# Binder design against the pyruvoyl-dependent arginine decarboxylase AaxB

Target, bacterial AaxB: MKITVSCGSGVAPTVVAAYDAALCAAGIGDQNLVCLSSVIPPGSHVELATPKFGDDEIGNRLYCVLARADATELEPDAWAALAWVQDNLGRGLFAETSATDEEAARLTAIESLHAMTQHRPDWRWSEPQVQTNGVTFAGTHACSVVVASYETIPWQQPPTR

Starting binder: MAELKFGVSPGLSPEEIKEAAREIYEVLKEEGFEGILVSHTRPPNSKIIPIVAEATLNGKRRKFILNKEGKLREISLEIVDPEDLLKAVDQ

Computed backbone of the complex, before any changes:
Amino acid sequence: MKITVSCGSGVAPTVVAAYDAALCAAGIGDQNLVCLSSVIPPGSHVELATPKFGDDEIGNRLYCVLARADATELEPDAWAALAWVQDNLGRGLFAETSATDEEAARLTAIESLHAMTQHRPDWRWSEPQVQTNGVTFAGTHACSVVVASYETIPWQQPPTR
Amino acid sequence: MAELKFGVSPGLSPEEIKEAAREIYEVLKEEGFEGILVSHTRPPNSKIIPIVAEATLNGKRRKFILNKEGKLREISLEIVDPEDLLKAVDQ
Repeated sequence: MKITVSCGSGVAPTVVAAYDAALCAAGIGDQNLVCLSSVIPPGSHVELATPKFGDDEIGNRLYCVLARADATELEPDAWAALAWVQDNLGRGLFAETSATDEEAARLTAIESLHAMTQHRPDWRWSEPQVQTNGVTFAGTHACSVVVASYETIPWQQPPTR
Repeated sequence: MAELKFGVSPGLSPEEIKEAAREIYEVLKEEGFEGILVSHTRPPNSKIIPIVAEATLNGKRRKFILNKEGKLREISLEIVDPEDLLKAVDQ
């Protein structure tokens, strides 16, 4: 399975509109998100890229792992982090988090992966990868996302062969 | 455009990054920009976190990056890839 990790940031007059803008910047704004927990299927390839969807995929269910951070006047610095590891078979784990600074978001995501890998002691883990993205409140609502996009599923499934 | 207190560098603390972002906002607001977004994406394997701003003036969306010398430089809206942002930091 091809999994793409992308970042997006947005600013808007409302929280939901800033979130929508961030999703659009990450390439997933026209999809209905179905958030997964953490597991990367065997044989998967994870790459840093903005996903691209056709017009026939608008409104499809997009399975994803999503880190989201909202910046507000009271908490003006918002960082989203997504970390992942894979073993030699391509199976793996994502860990998402948010924090008020980049280092805290990055380190917490890596700590989560470390703890999660201890439940899979026989897997031969790669070095962790981490992607972070942040925004600063600037008089309006702002949102930061880091998303791992799996695949889209239409609401009306084609007939099985 | 005014020079900022900080240029982007590997050694910026979290507090210095926050202060740089707020200073960029104030500069753009004083210049009459609206809809100001200050964003940060860490490039893979980089110790430098580019600080990017997008804002609107006279109905036109424009994009800026903080360079290593503390200057806020306008860049093309099409510059989005982390590797290109790192190059722009050096200009």

All structures and binding outcomes here came from prediction, and none was measured.

## The binder's first strand and its neighbours

Candidate 1 changed the starting binder's tyrosine 25 to glutamate, threonine 41 to valine, isoleucine 49 to methionine and arginine 61 to lysine. On the target, Tyr25 had touched Ala138, Thr41 Cys7 and Asn133, Ile49 Trp79 and Glu102, and Arg61 only the edge of Val11. With these in place, the binder was predicted to fall far short of the start, which remained the template. No reliable complex emerged, though valine could not have kept threonine's side-chain hydrogen bond.

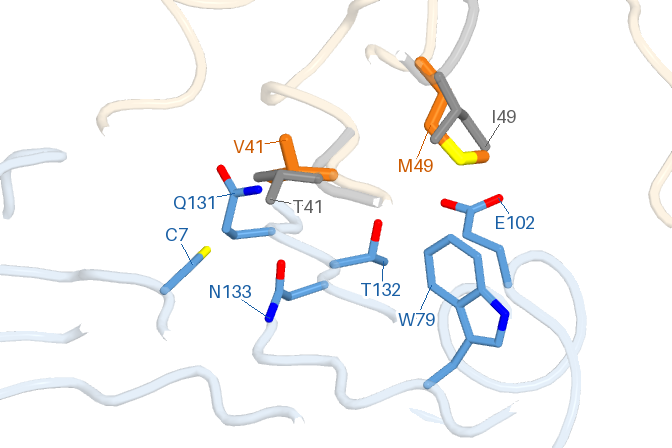
Threonine 41 to valine and isoleucine 49 to methionine near target Cys7, Trp79, Glu102 and Asn133, with old side chains gray, new ones orange and target residues blue. Throughout, dashed lines are the polar contacts of just the one model drawn; the discussion ignores those that don't recur across predictions.

Candidate 2 changed histidine 40 to lysine, arginine 62 to lysine and glutamate 83 to leucine. Only His40 had steady contacts, with target Trp79 and Gly134 to Thr136. The predicted hold was far tighter, and this became the template. Lys40 kept those contacts and added a salt bridge to target Asp77, replacing one from binder Arg22. Leu83 met target Leu48, and binder Pro44 and Asn45 reached target Gln129. Charge pairing and hydrophobic packing may both have helped.

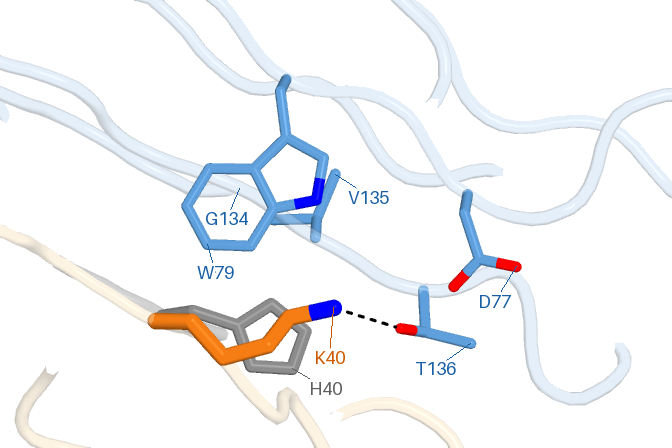
Histidine 40 to lysine beside target Asp77, Trp79 and Thr136.

Candidate 3 changed glycine 35 to phenylalanine, valine 38 to tyrosine and proline 43 to isoleucine. These had grazed target Val11, Gly134 to Thr136, and Val130 and Gln131, respectively. The substitutions probably left binding far weaker, and the model found no dependable placement. The larger side chains may have crowded the pairing between binder and target strands.

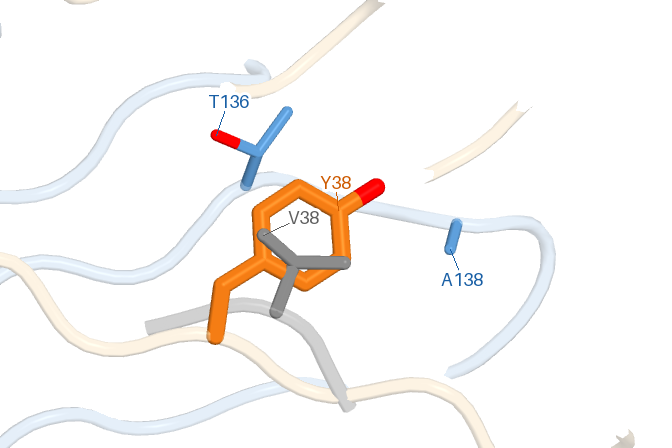
Valine 38 to tyrosine near target Thr136 and Ala138.

Candidate 4 changed serine 39 to aspartate, lysine 40 to arginine and arginine 42 to tyrosine. Ser39 had brushed target Ser9, while Lys40 and Arg42 had formed salt bridges with target Asp77 and Glu102. This binder was predicted to underperform the template badly. Its position was unresolved, but losing the positive charge beside Glu102 was a plausible cost.

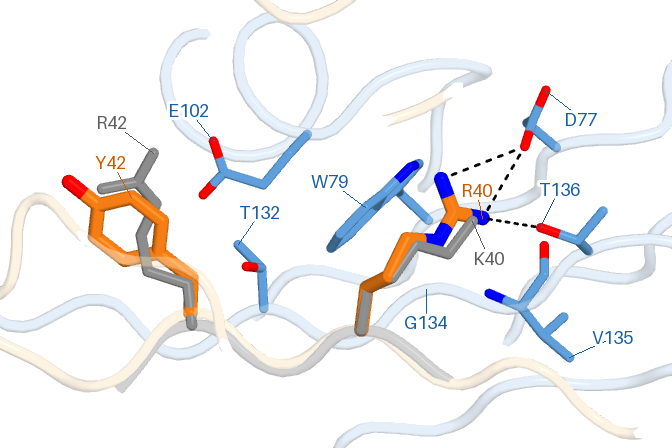
Lysine 40 to arginine and arginine 42 to tyrosine near target Asp77, Trp79 and Glu102.

Candidate 5 changed isoleucine 17 to valine, lysine 40 to arginine and proline 43 to histidine. Ile17 had skimmed target Trp79 and Pro43 target Val130 and Gln131, while Lys40 had spanned target Asp77 to Thr136. The computed hold was looser. Arg40 kept the salt bridge but lost the hydrogen bond to Thr136 and the packing on Gly134 and Val135, and the binder's loop released target Gln129. Charge alone seemed insufficient at position 40.

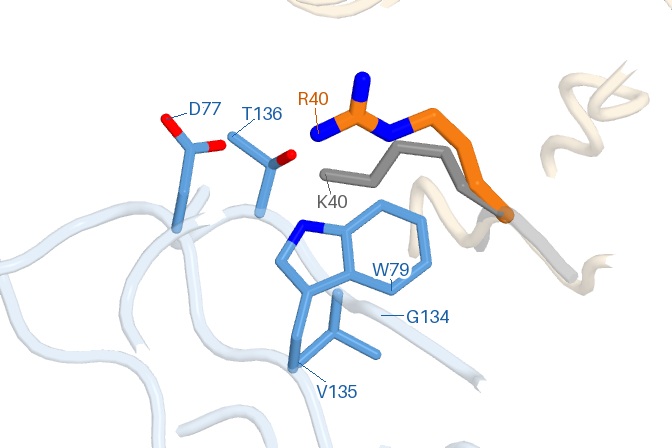
Lysine 40 to arginine beside target Asp77, Trp79 and Thr136.

## The first helix and the flanking loops

Candidate 6 changed lysine 18 to arginine, glutamate 78 to aspartate and aspartate 81 to asparagine. Lys18 had paired with target Asp77, Asp81 had hydrogen-bonded to target Thr50, and Glu78 had no steady partner. Binding was predicted to tighten, and the candidate became the template. Arg18 kept the salt bridge, while Asn81 bonded instead to the backbone of target Leu48. Its amide can donate a hydrogen bond, which aspartate's carboxylate cannot, though its share of the gain was not isolated.

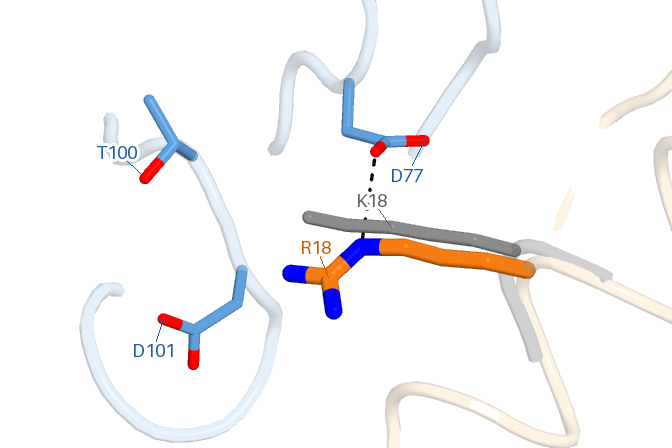
Lysine 18 to arginine near target Asp77, Thr100 and Asp101.

Candidate 7 changed phenylalanine 6 to glutamate, isoleucine 49 to threonine and lysine 87 to alanine. Only Ile49 had lasting contacts, against target Trp79 and Glu102. With these substitutions, the binder underperformed the template in the prediction. Thr49 hydrogen-bonded to Glu102 but left Trp79, perhaps a poor exchange for hydrophobic cover. Losing Phe6 could also have affected the binder's fold.

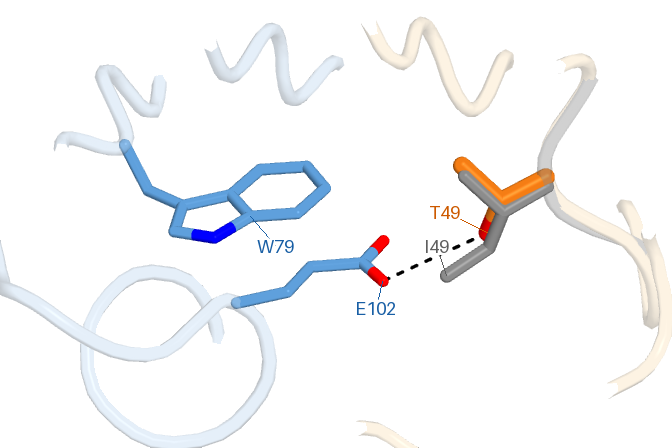
Isoleucine 49 to threonine beside target Trp79 and Glu102.

Candidate 8 changed tyrosine 25 to arginine, leucine 37 to alanine and proline 44 to alanine. On the target, Tyr25 had engaged Ala138, Leu37 had covered Ser9 to Val11, and Pro44 had rested on Leu48, Gln129 and Val130. The modelled hold was much looser. Arg25 still touched Ala138, but Ala37 lost Ser9 and Ala44 made no steady contact. The alanines were probably too small to fill these sites.

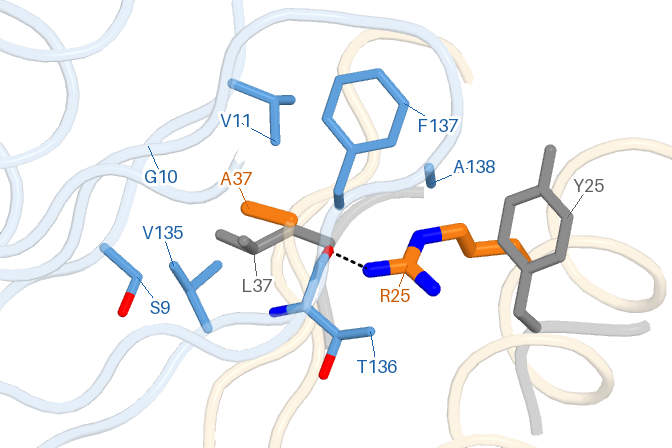
Leucine 37 to alanine and tyrosine 25 to arginine near target Ser9 to Val11, Thr136 and Ala138.

Candidate 9 changed arginine 18 to lysine, proline 43 to glutamine, proline 44 to valine and asparagine 45 to histidine. Arg18 had paired with target Asp77, and the loop residues had lain along target Gln129 to Gln131, with Pro44 also on target Leu48. Binding was predicted to weaken greatly. His45 kept the hydrogen bond to Gln129, but Val44 missed Leu48 and Lys18 formed no salt bridge this time. Removing both prolines may have slackened the loop.

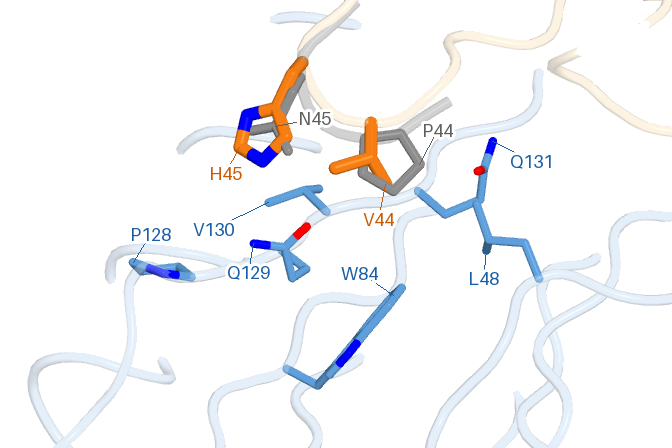
Proline 44 to valine and asparagine 45 to histidine near target Leu48 and Gln129 to Gln131.

Candidate 10 changed tyrosine 25 to histidine, threonine 41 to tyrosine and proline 82 to methionine. Tyr25 and Thr41 had hydrogen-bonded to target Ala138 and Asn133, and Pro82 had leaned on target Gln131. The resulting binder was computed to trail the template by a wide margin. Both bonds gave way to packing alone, Met82 moved to target Cys7, and binder Asn81 and Leu83 left target Leu48. Added bulk may have displaced that end of the binder.

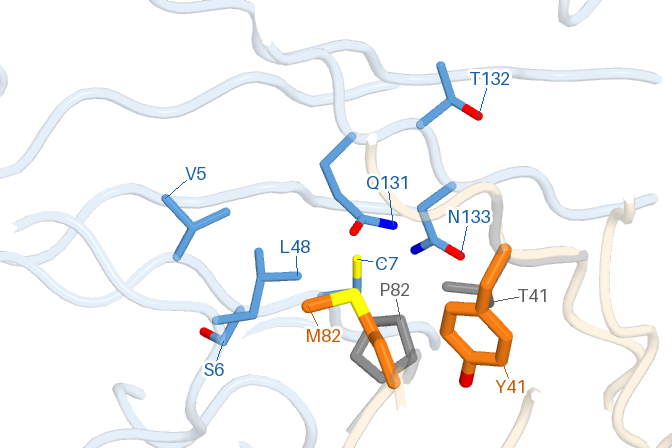
Threonine 41 to tyrosine and proline 82 to methionine near target Cys7, Leu48, Gln131 and Asn133.

## Around target Asp77 and the paired strands

Candidate 11 changed arginine 18 to tyrosine, serine 39 to asparagine and lysine 40 to aspartate. Arg18 and Lys40 had both paired with target Asp77, while Ser39 had lightly touched target Ser9 and Asn133 to Val135. The expected hold was far looser, with no trustworthy complex to inspect. Replacing those positive charges with a neutral ring and an acid probably made Asp77 a source of repulsion.

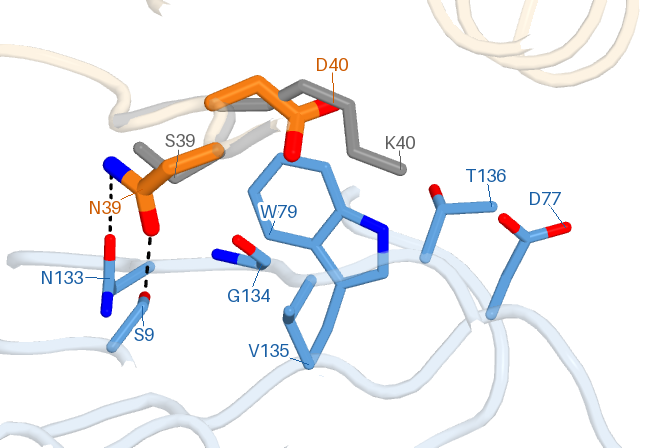
Lysine 40 to aspartate and serine 39 to asparagine near target Ser9, Asp77 and Trp79.

Candidate 12 changed arginine 18 to methionine, lysine 40 to methionine and asparagine 81 to arginine. The first two had bridged to target Asp77, and Asn81 had bonded to target Leu48. The substitutions probably left the binder holding less tightly. Both methionines packed on target Trp79, Arg81 found no steady partner, and binder Arg22 took over at Asp77. Packing and this substitute salt bridge may have softened the loss.

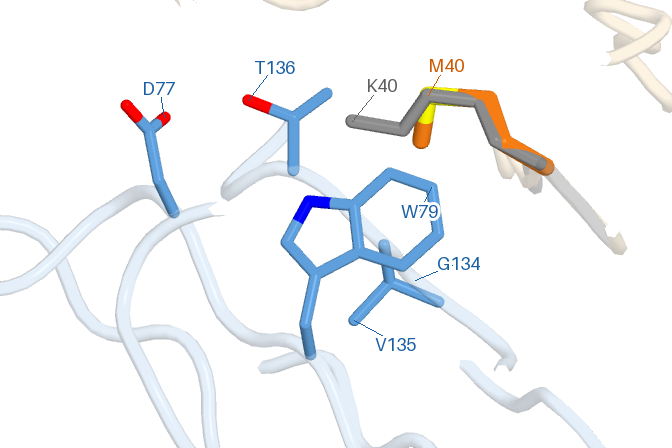
Lysine 40 to methionine beside target Asp77, Trp79 and Val135.

Candidate 13 changed leucine 37 to isoleucine, lysine 40 to serine, threonine 41 to arginine and proline 44 to leucine. Their target partners had included Ser9 to Val11, Asp77 and Thr136, Cys7 and Asn133, and Leu48 and Gln129, respectively. The binder was predicted to fare far worse than the template. Ile37 and Arg41 kept their partners, and Leu44 gained backbone hydrogen bonds while leaving Gln129. Ser40 reached neither Asp77 nor Thr136, a likely cost of its short, neutral side chain.

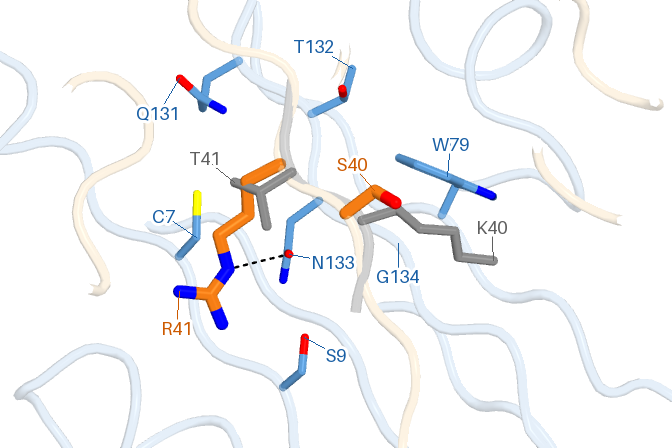
Lysine 40 to serine and threonine 41 to arginine near target Cys7, Trp79 and Asn133.

## The binder's periphery and central contacts

Candidate 14 changed proline 50 to valine, serine 76 to proline, valine 80 to threonine and aspartate 90 to serine. Only Val80 had touched the target, faintly, at Thr50. The predicted hold was tighter, making this the template. Thr80 hydrogen-bonded to target Thr50, and binder Thr41 shifted from target Cys7 and Asn133 to bond with Gln131 and Thr132. Adding a hydroxyl at little change in size plausibly helped, although the other substitutions may have contributed indirectly.

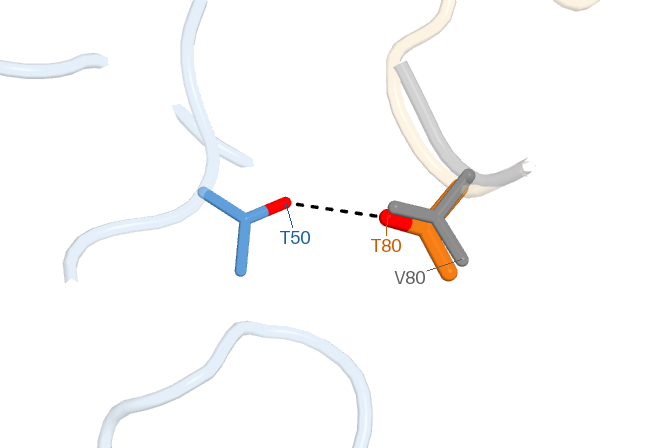
Valine 80 to threonine beside target Thr50.

Candidate 15 changed arginine 18 to tyrosine, lysine 40 to histidine, threonine 41 to tyrosine and proline 82 to glycine. Arg18 and Lys40 had held target Asp77, while Thr41 and Pro82 had met target Gln131. Binding was expected to be much weaker, and no convincing arrangement was found. Lost charge pairing and crowding at position 41 were possible causes.

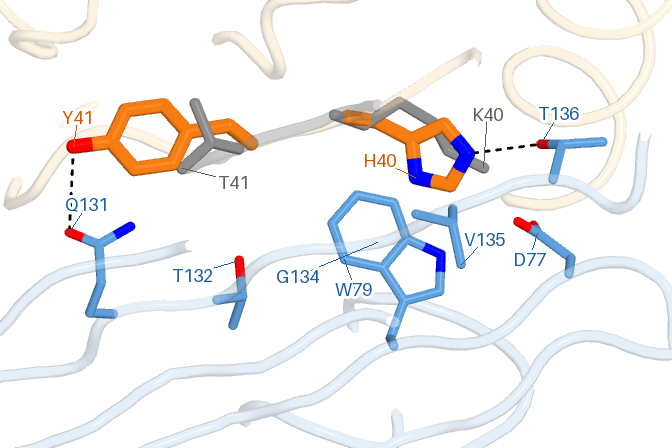
Lysine 40 to histidine and threonine 41 to tyrosine near target Asp77, Trp79, Gln131 and Thr132.

Candidate 16 changed arginine 18 to glutamate, isoleucine 36 to glutamate and proline 82 to glutamate. On the target, Arg18 had paired with Asp77, Ile36 had grazed Val11 and Pro82 had packed against Gln131. With these in place, the modelled binder fell far below the template. Glu36 and Glu82 kept those contacts, and Glu18 hydrogen-bonded to target Trp79 and Thr136. However, it sat close to Asp77, where repulsion probably outweighed the new bonds.

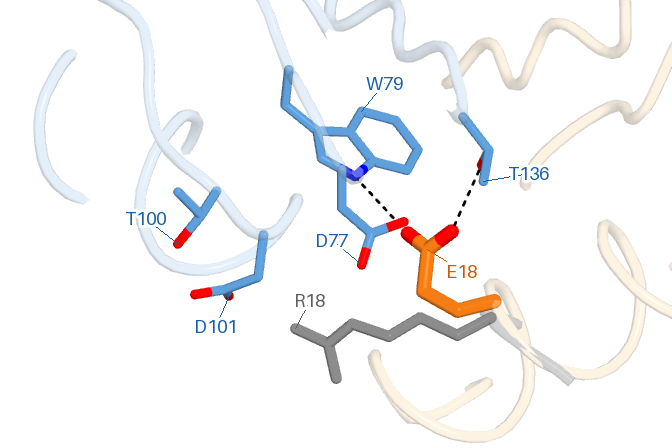
Arginine 18 to glutamate near target Asp77, Trp79 and Thr136.

## What the predictions favor

Candidate 14, which also carried the substitutions of candidates 2 and 6, was the best design and was predicted to bind far better than the start.

Final binder: MAELKFGVSPGLSPEEIREAAREIYEVLKEEGFEGILVSKTRPPNSKIIVIVAEATLNGKRKKFILNKEGKLREIPLDITNPLDLLKAVSQ

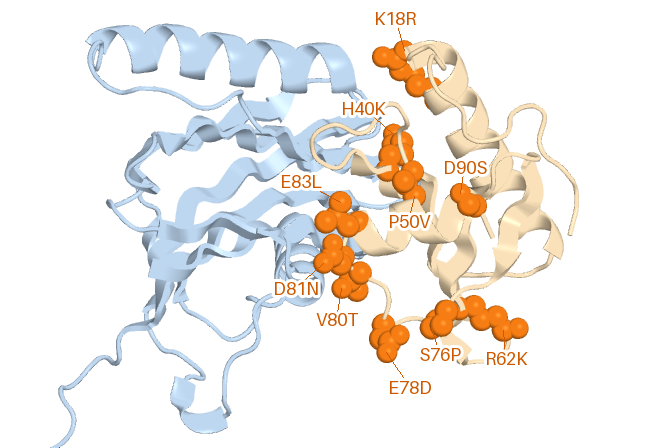
The final complex, with the target pale blue, the binder pale orange and side chains that differ from the start as orange spheres.

The predictions favored a binder strand paired with target Thr132 to Thr136 through the backbones of binder residues 38, 40 and 42. Positive side chains suited the target's acids: binder Arg18 and Lys40 at Asp77, and Arg42 at Glu102. Lysine fitted position 40 especially well, combining charge, packing and a hydrogen bond.

Around this strand, the favored binder packed Tyr25 on target Ala138, Leu37 on Ser9 to Val11, Ile49 on Trp79, and Pro44 and Leu83 on Leu48. Compact polar side chains supplied hydrogen bonds at binder positions 41, 45, 80 and 81.

Since substitutions always came in groups, these preferences remain inferences. The predictions argued against acidic or neutral residues at binder positions 18 and 40, bulky ones at 38 and 41, smaller ones at 37 and 49, and replacing the prolines at 43, 44 and 82.